A binder for this site has to cover two kinds of surface at once. Much of the site is greasy, built from methionines, alanines and leucine on helices, and it rewards snug, water-excluding side chains. Scattered around that are tyrosines and a strongly basic patch of arginine and lysines, which want aromatic partners, hydrogen bonds or negative charge. A side chain that suits one zone can be wasted a turn away.

The target is a UPF0175 family protein from a Candidatus Woesearchaeota archaeon, and the binder is a 94-residue helical minibinder. The structures and binding outcomes described here all came out of computer models; none was measured at the bench.

Target sequence: MIEKKRFLGARIEPKILGFVDSVAEERNIDRTGAIKILVCAGWRELQLEKAIGLYRDGRISIDKAAKMAGITVSEMMQKAAMFGIKSEETMEEYRRGIKALMK

Starting binder sequence: SGKLSEKTAEKLLDKLLEVVKEIVKVLGKQSPEVAEKAEKIVDIIINSKESPHEKVEEIVEIAFDILADVEDEVNKDYLMNLFKYKIKQALENQ

Predicted complex (target, then binder):
Amino acid sequence: MIEKKRFLGARIEPKILGFVDSVAEERNIDRTGAIKILVCAGWRELQLEKAIGLYRDGRISIDKAAKMAGITVSEMMQKAAMFGIKSEETMEEYRRGIKALMK
Amino acid sequence: SGKLSEKTAEKLLDKLLEVVKEIVKVLGKQSPEVAEKAEKIVDIIINSKESPHEKVEEIVEIAFDILADVEDEVNKDYLMNLFKYKIKQALENQ
Repeated sequence: MIEKKRFLGARIEPKILGFVDSVAEERNIDRTGAIKILVCAGWRELQLEKAIGLYRDGRISIDKAAKMAGITVSEMMQKAAMFGIKSEETMEEYRRGIKALMK
Repeated sequence: SGKLSEKTAEKLLDKLLEVVKEIVKVLGKQSPEVAEKAEKIVDIIINSKESPHEKVEEIVEIAFDILADVEDEVNKDYLMNLFKYKIKQALENQ
């Protein structure tokens, strides 16, 4: 059984509603469709921000962060690097760590 | 120890090839030095008569040389983390 969609009502500032209507026009859809697109885009953005924050804080693995954000592990690593999350390891420490894993 | 089995070393070679492909994608077309080192890695995988374990050791050192010279800190951090991740994947079911 497919989960039934829920009704959502909200008051939106006229300036923002004007933008919603421009999206609807560009995509040749109604206002409700434009709102759904914008809400989904906002949801994806917030999920990425949450995943990045938890990963940066060491609270979740890179695998869980990627799953949470709905992207691949490689994509999550690229995002983390772009957000300035980097190892404090020197190249020498990094080299030693990799070799230790293979012993 | 002799901790790496030949089967595990073969899995490591597969994962290292994946890393080399990403290195070339991210760095390779504007750096002849990276392209040359990537070709050396592929040559070791395909043509060397060494054991899988010996191949892994050589390839890892070449990869370190590539990574040490990366100037773009974003790309460097990404590739370093990817390399470690791929190594761990190969070792997970050991």

In the starting model, the binder's third and fourth helices did most of the work, helped by a loop near its start. The starting design was the first incumbent, and each variant below was built on the incumbent of its moment.

### Variant 1: tyrosine in place of Phe64

This single substitution was predicted to be strongly damaging, so the incumbent stayed. Phe64, on the binder's third helix, had packed against the target's Met91, Tyr94 and Arg95. With tyrosine, the model no longer settled on a trustworthy pose, so no new contacts can be read. The likely problem is the added hydroxyl, a polar group placed where a plain ring had been lying against a largely greasy surface.

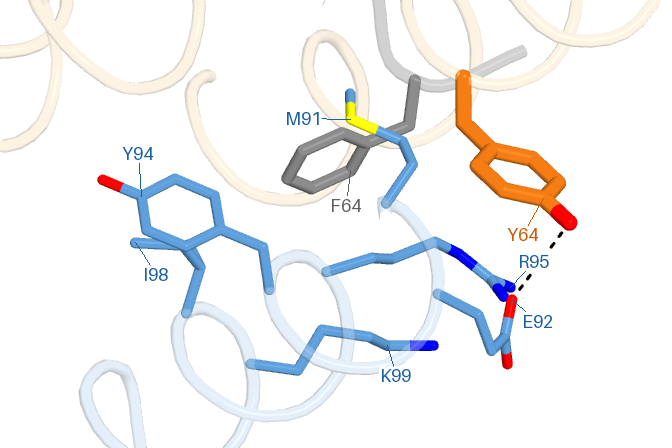
Tyrosine (orange) in place of the binder's Phe64 (gray), with target residues (blue) including Met91, Tyr94 and Arg95. Dashes in these pictures mark polar contacts in a single prediction; the discussion ignores those that don't recur across predictions.

### Variant 2: glutamate for Leu4, glutamine for Leu12, tryptophan for Phe64, isoleucine for Phe83

Predicted affinity was far lower with these four together, and the incumbent was kept. Leu4 had packed on the target's Met102, which Leu12 only grazed, while Phe83 had rested on Tyr94. The new pose was too uncertain to interpret. Two greasy leucines had become polar and two aromatic positions had changed shape, which probably weakened the packing, but the variant cannot say which substitution mattered most.

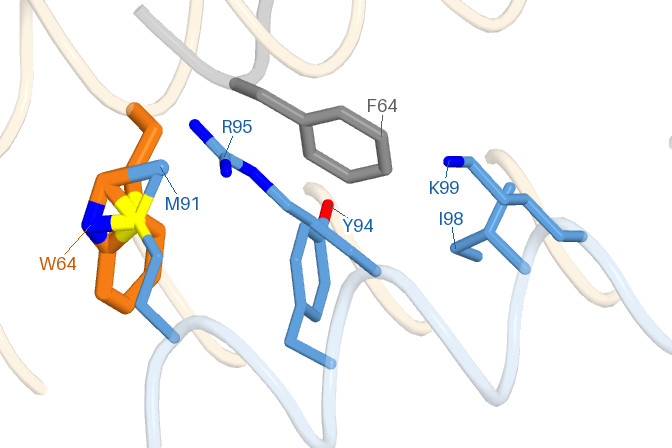
Tryptophan in place of the binder's Phe64, near the target's Met91, Tyr94 and Arg95.

### Variant 3: glutamine for Lys3, alanine for Leu4, glutamate for Asp65, histidine for Asp77

The combination was predicted to be damaging, and the incumbent stood. Here the contacts could be read. Gln3 gained a hydrogen bond to the backbone of the target's Met102, and Ala4 shifted to Leu101. But Glu65 did not keep Asp65's salt bridge with Arg95, and Phe64 and Met80 both lost their packing on Tyr94. His77 still touched Lys86, though without the negative charge that suits a lysine. Reduced cover over Tyr94 may explain the drop; the four substitutions cannot be separated.

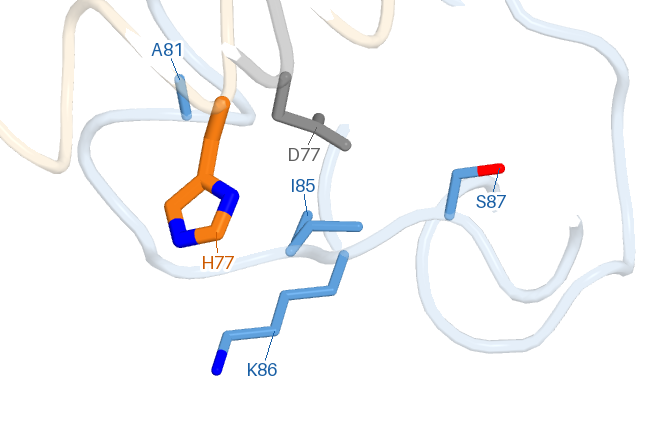
Histidine in place of the binder's Asp77, beside the target's Lys86 and Ala81.

### Variant 4: methionine for Leu4, methionine for Leu12, threonine for Glu61, valine for Leu67

Predicted affinity was lower, and the incumbent carried on. Glu61 had formed salt bridges with the target's Arg95 and Lys99, and Leu67 had packed on Met91. No reliable pose emerged to show what replaced them. Threonine has no charge to offer two basic residues, which is a plausible cost, although the other three substitutions may share the blame.

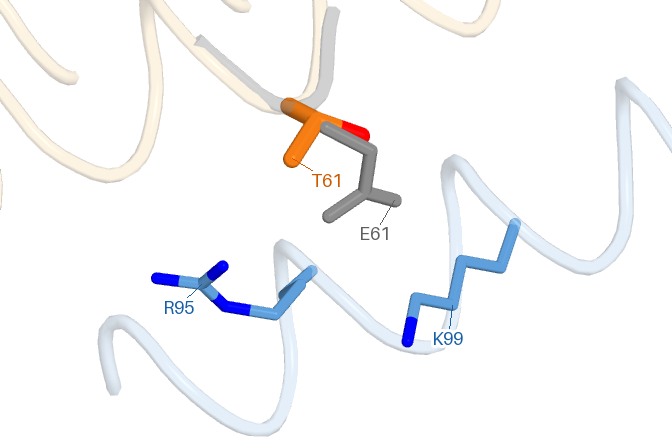
Threonine in place of the binder's Glu61, facing the target's Arg95 and Lys99.

### Variant 5: tyrosine in place of Asp65

On its own, this substitution was predicted to be damaging, and the incumbent was retained. Asp65 had paired with the target's Arg95; Tyr65 held no lasting contact with the target, while the binder's Leu12 picked up packing on Met102. Losing a negative charge beside an arginine is the obvious suspect, but this one result doesn't show how much that salt bridge was worth.

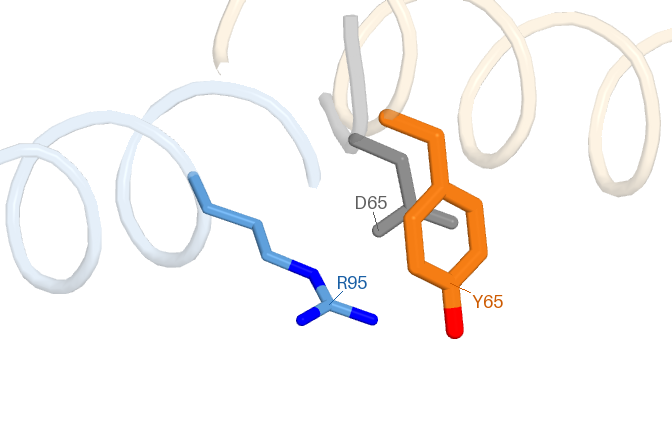
Tyrosine in place of the binder's Asp65, near the target's Arg95.

### Variant 6: alanine in place of Val74

The outcome was a lower predicted affinity, leaving the incumbent in place. Val74, on the binder's fourth helix, had packed on the target's Ala81 and Met82. Ala74 still reached Ala81 but lost Met82. The smaller side chain probably covered too little of this greasy patch.

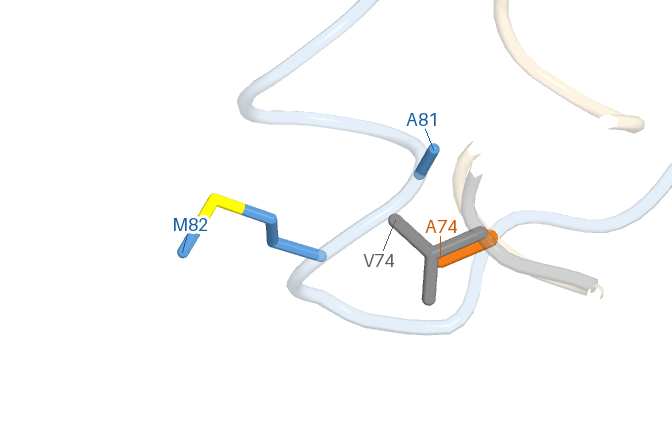
Alanine in place of the binder's Val74, against the target's Ala81 and Met82.

### Variant 7: asparagine in place of Lys3

This one was predicted to be tolerated, with affinity about the same; the incumbent was not replaced. Lys3, in the binder's early loop, had packed on the target's Lys103, and Asn3 made no stable contact. Asp65's salt bridge with Arg95 also disappeared from the model. Two like charges side by side are a poor match, so losing the Lys3 contact may have cost little.

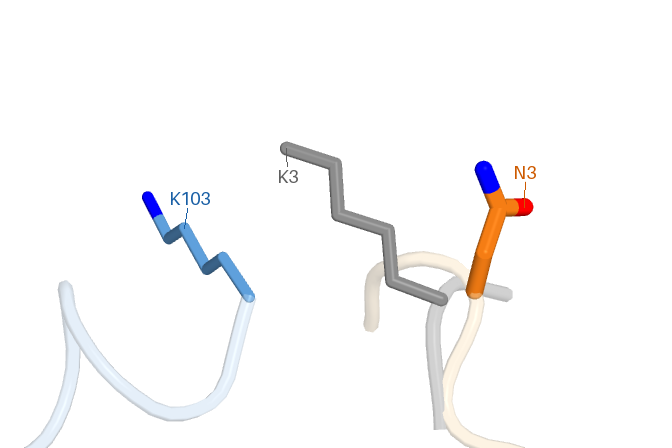
Asparagine in place of the binder's Lys3, near the target's Lys103.

### Variant 8: isoleucine for Phe64, asparagine for Met80, histidine for Tyr85, alanine for Leu91

Together these were predicted to be severely damaging, so the incumbent remained. Tyr85 had packed among the target's Ile62, Asp63, Val73 and Met77 while hydrogen bonding to Asp63. Met80 had covered Met91 and Tyr94, and Leu91 had sat on Leu101. The model gave no dependable replacement pose. Most of these changes removed greasy or aromatic surface, a reasonable explanation for the group but not for any one member.

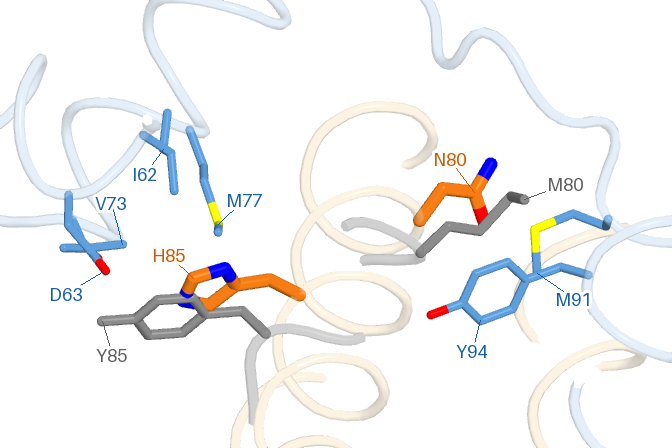
Histidine for Tyr85 and asparagine for Met80 on the binder, with target residues including Asp63, Met77, Met91 and Tyr94.

### Variant 9: glycine for Leu4, lysine for Leu67, glycine for Asn81, leucine for Lys84

Predicted affinity fell a long way, and the incumbent held its place. Leu67 had packed on the target's Met91 and Lys84 on Tyr94, while Asn81 only brushed Met77. The new arrangement could not be trusted. Lysine is a poor stand-in for leucine against methionine, and glycine tends to loosen a helix; either could have contributed.

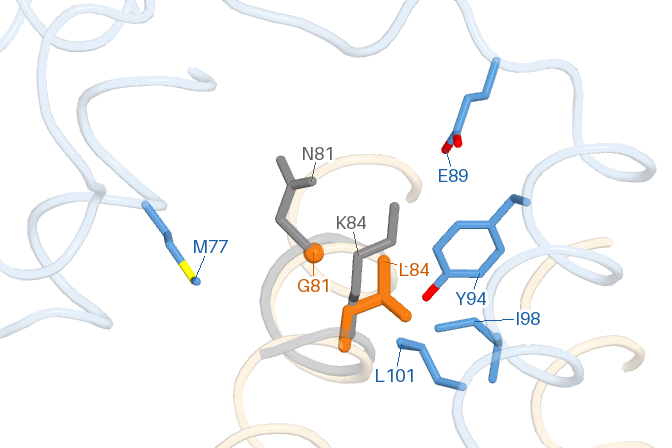
Leucine for Lys84 and glycine for Asn81, with the variant laid onto the earlier design's pose, near the target's Met77, Glu89 and Tyr94.

### Variant 10: leucine in place of Glu22

The substitution was predicted to be damaging, and the incumbent stayed put. Glu22, on the binder's first helix, had made only marginal contact with the target's Gln78, and the variant's pose was unclear. The contacts do not explain this result.

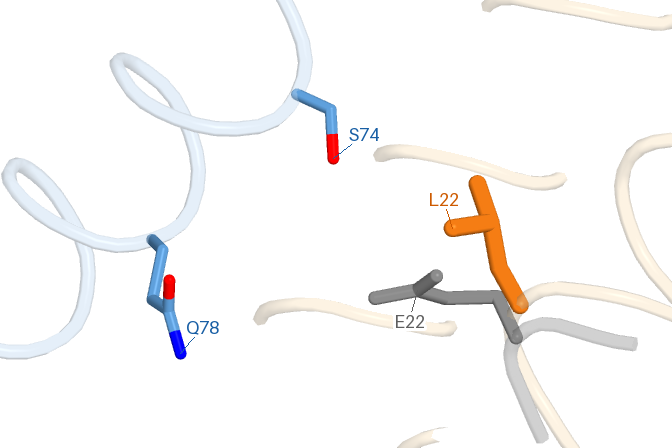
Leucine in place of the binder's Glu22, near the target's Ser74 and Gln78.

### Variant 11: arginine for Lys3, glutamate for Tyr78, glutamine for Leu82, threonine for Ile87

This set was predicted to be highly damaging, and the incumbent was unchanged. Tyr78 had packed on the target's Ser74, Met77 and Gln78 and hydrogen bonded to Gln78; Leu82 had also packed on Met77. Ile87 had no steady contact to lose. No convincing pose replaced the old one. Putting a charge and an amide near Met77 probably hurt, though the shares are unknown.

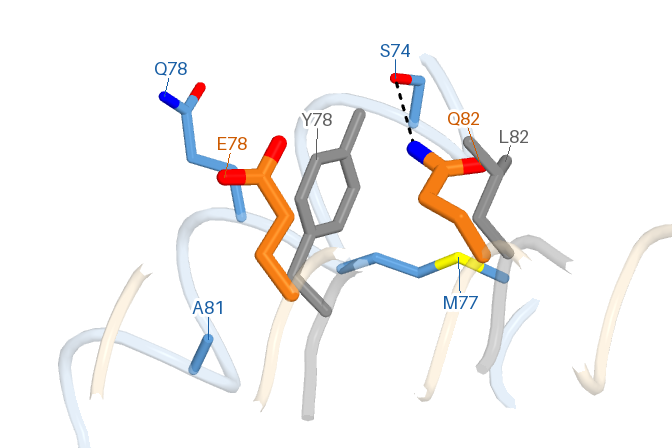
Glutamate for Tyr78 and glutamine for Leu82 on the binder, around the target's Ser74, Met77 and Gln78.

### Variant 12: asparagine in place of Tyr78

Even alone, this substitution brought a far lower predicted affinity, and the incumbent was kept. The same Tyr78 contacts with Ser74, Met77 and Gln78 were at stake, and again the model could not place the variant confidently. Asparagine can still hydrogen bond, so the missing aromatic bulk is the likelier loss.

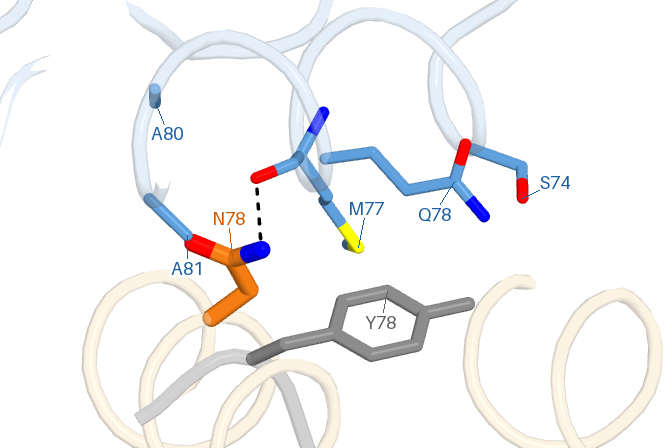
Asparagine in place of the binder's Tyr78, near the target's Ser74, Met77 and Gln78.

### Variant 13: lysine for Asp65, glutamate for Asp77, methionine for Tyr78, tyrosine for Lys84

The four together were predicted to be very damaging, so the incumbent continued. Met78 kept greasy bulk but gave up the ring and hydroxyl that had served Tyr78. Lys65 put a positive charge where Asp65 had faced the target's Arg95, so repulsion is a plausible factor. With no firm pose, neither can be singled out.

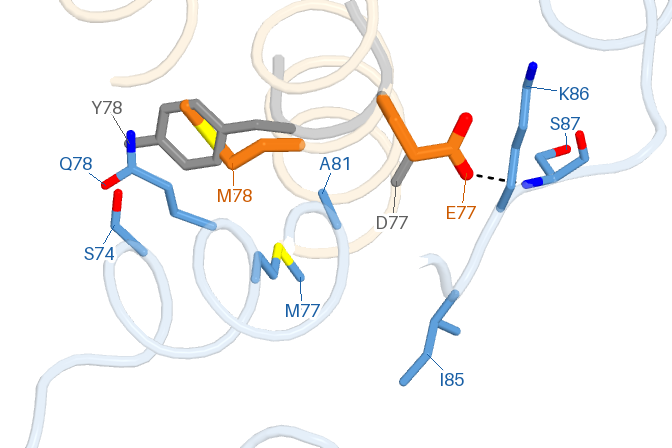
Methionine for Tyr78 and glutamate for Asp77 on the binder, near the target's Met77, Gln78 and Lys86.

### Variant 14: histidine in place of Leu67

Predicted affinity was lower, and the incumbent survived. Leu67 had packed on the target's Met91; the variant's own contacts could not be read reliably. Histidine is more polar than leucine, which probably makes it a weaker partner for methionine.

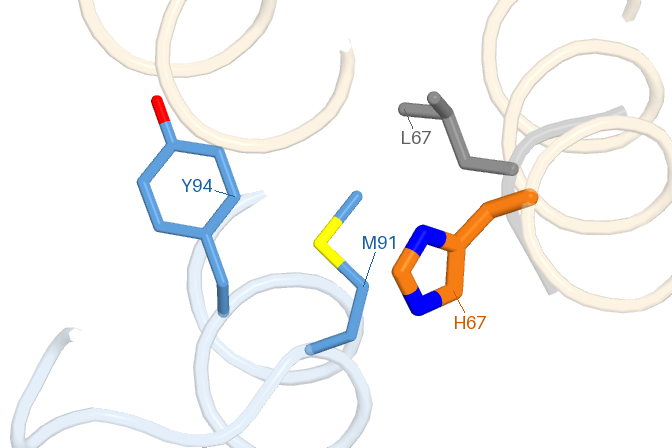
Histidine in place of the binder's Leu67, near the target's Met91 and Tyr94.

### Variant 15: phenylalanine in place of Met80

This substitution was predicted to be advantageous, and the variant became the new incumbent. Met80 had packed on the target's Met91 and Tyr94; Phe80 kept both and added Thr90. The gain came even though Asp65's salt bridge with Arg95 vanished from the model. A broad aromatic ring probably covers this mixed methionine and tyrosine surface better.

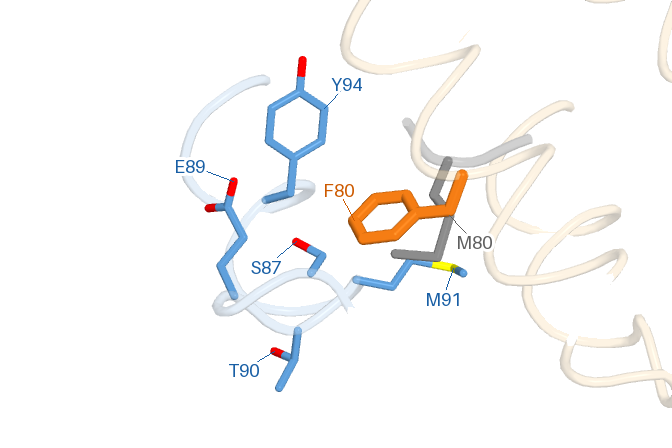
Phenylalanine in place of the binder's Met80, with the target's Thr90, Met91 and Tyr94.

### Variant 16: valine for Ile23, lysine for Ala35, methionine for Asn81, threonine for Ile87

Built on the Phe80 design, this combination had higher predicted affinity and took over as incumbent. Asn81 had barely met the target's Met77 and Ser87; Met81 packed on Met77 and Ala80. Thr87 exchanged packing on Ile98 for a hydrogen bond to Tyr94, while the binder's Val60 and Phe83 now reached Ile98. Positions 23 and 35 touched nothing on the target before or after. Greasy Met81 suits its surroundings, but the credit can't be divided.

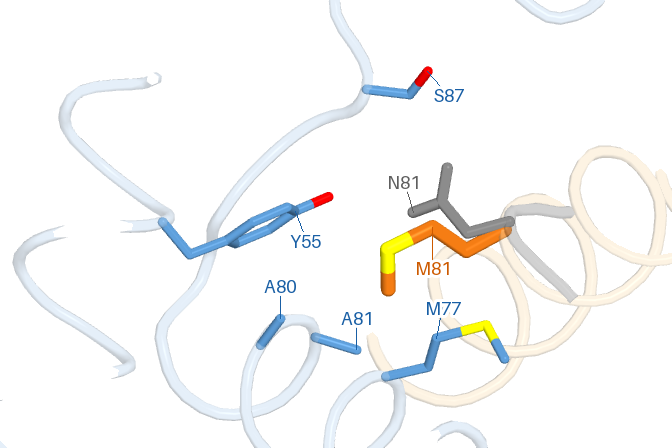
Methionine in place of the binder's Asn81, near the target's Met77 and Ala80.

### The final design

The last variant is the overall best, with predicted affinity far higher than the starting design's. It carries Phe80 plus the four substitutions of variant 16, and its modelled interface is confident.

Final binder sequence: SGKLSEKTAEKLLDKLLEVVKEVVKVLGKQSPEVKEKAEKIVDIIINSKESPHEKVEEIVEIAFDILADVEDEVNKDYLFMLFKYKTKQALENQ

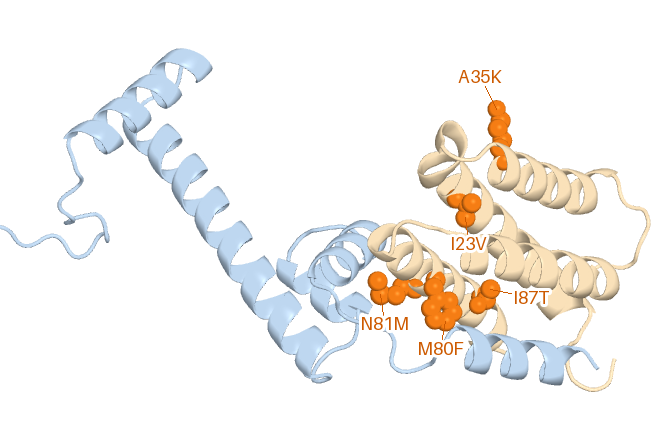
The whole final complex, with the target in pale blue, the binder in pale orange, and side chains that differ from the start as orange spheres.

### What this target wants from a binder

The predictions favor a greasy, aromatic-rich face on the binder's third and fourth helices. Position 64 favors phenylalanine against Met91, Tyr94 and Arg95: tyrosine alone was strongly damaging, and tryptophan and isoleucine appeared only in failing groups. Position 80 favors phenylalanine too, over the methionine it replaced. Position 78 favors tyrosine, which pairs aromatic bulk with hydrogen bonding near Met77 and Gln78; asparagine alone lost heavily.

Leucine at 67 and valine at 74 look worth keeping for Met91 and for the Ala81 and Met82 patch. Methionine at 81 is promising over Met77 and Ala80, though it was tested there only in company. Tyr85, with its contacts around Asp63, is best left alone, on thinner evidence.

For the basic patch, Glu61 facing Arg95 and Lys99 is a sensible feature to preserve, but its replacement was never tested alone. Asp65 is subtler: tyrosine there was damaging, yet its salt bridge disappeared in one tolerated variant and one improved one, so that contact seems dispensable even if the residue is not. Position 3 accepted asparagine and looks forgiving.

What to avoid, on these predictions, is polar or shrunken side chains over the methionines, and any assumption that residues outside the main contacts are free to change: leucine for Glu22 was damaging for reasons the contacts don't reveal.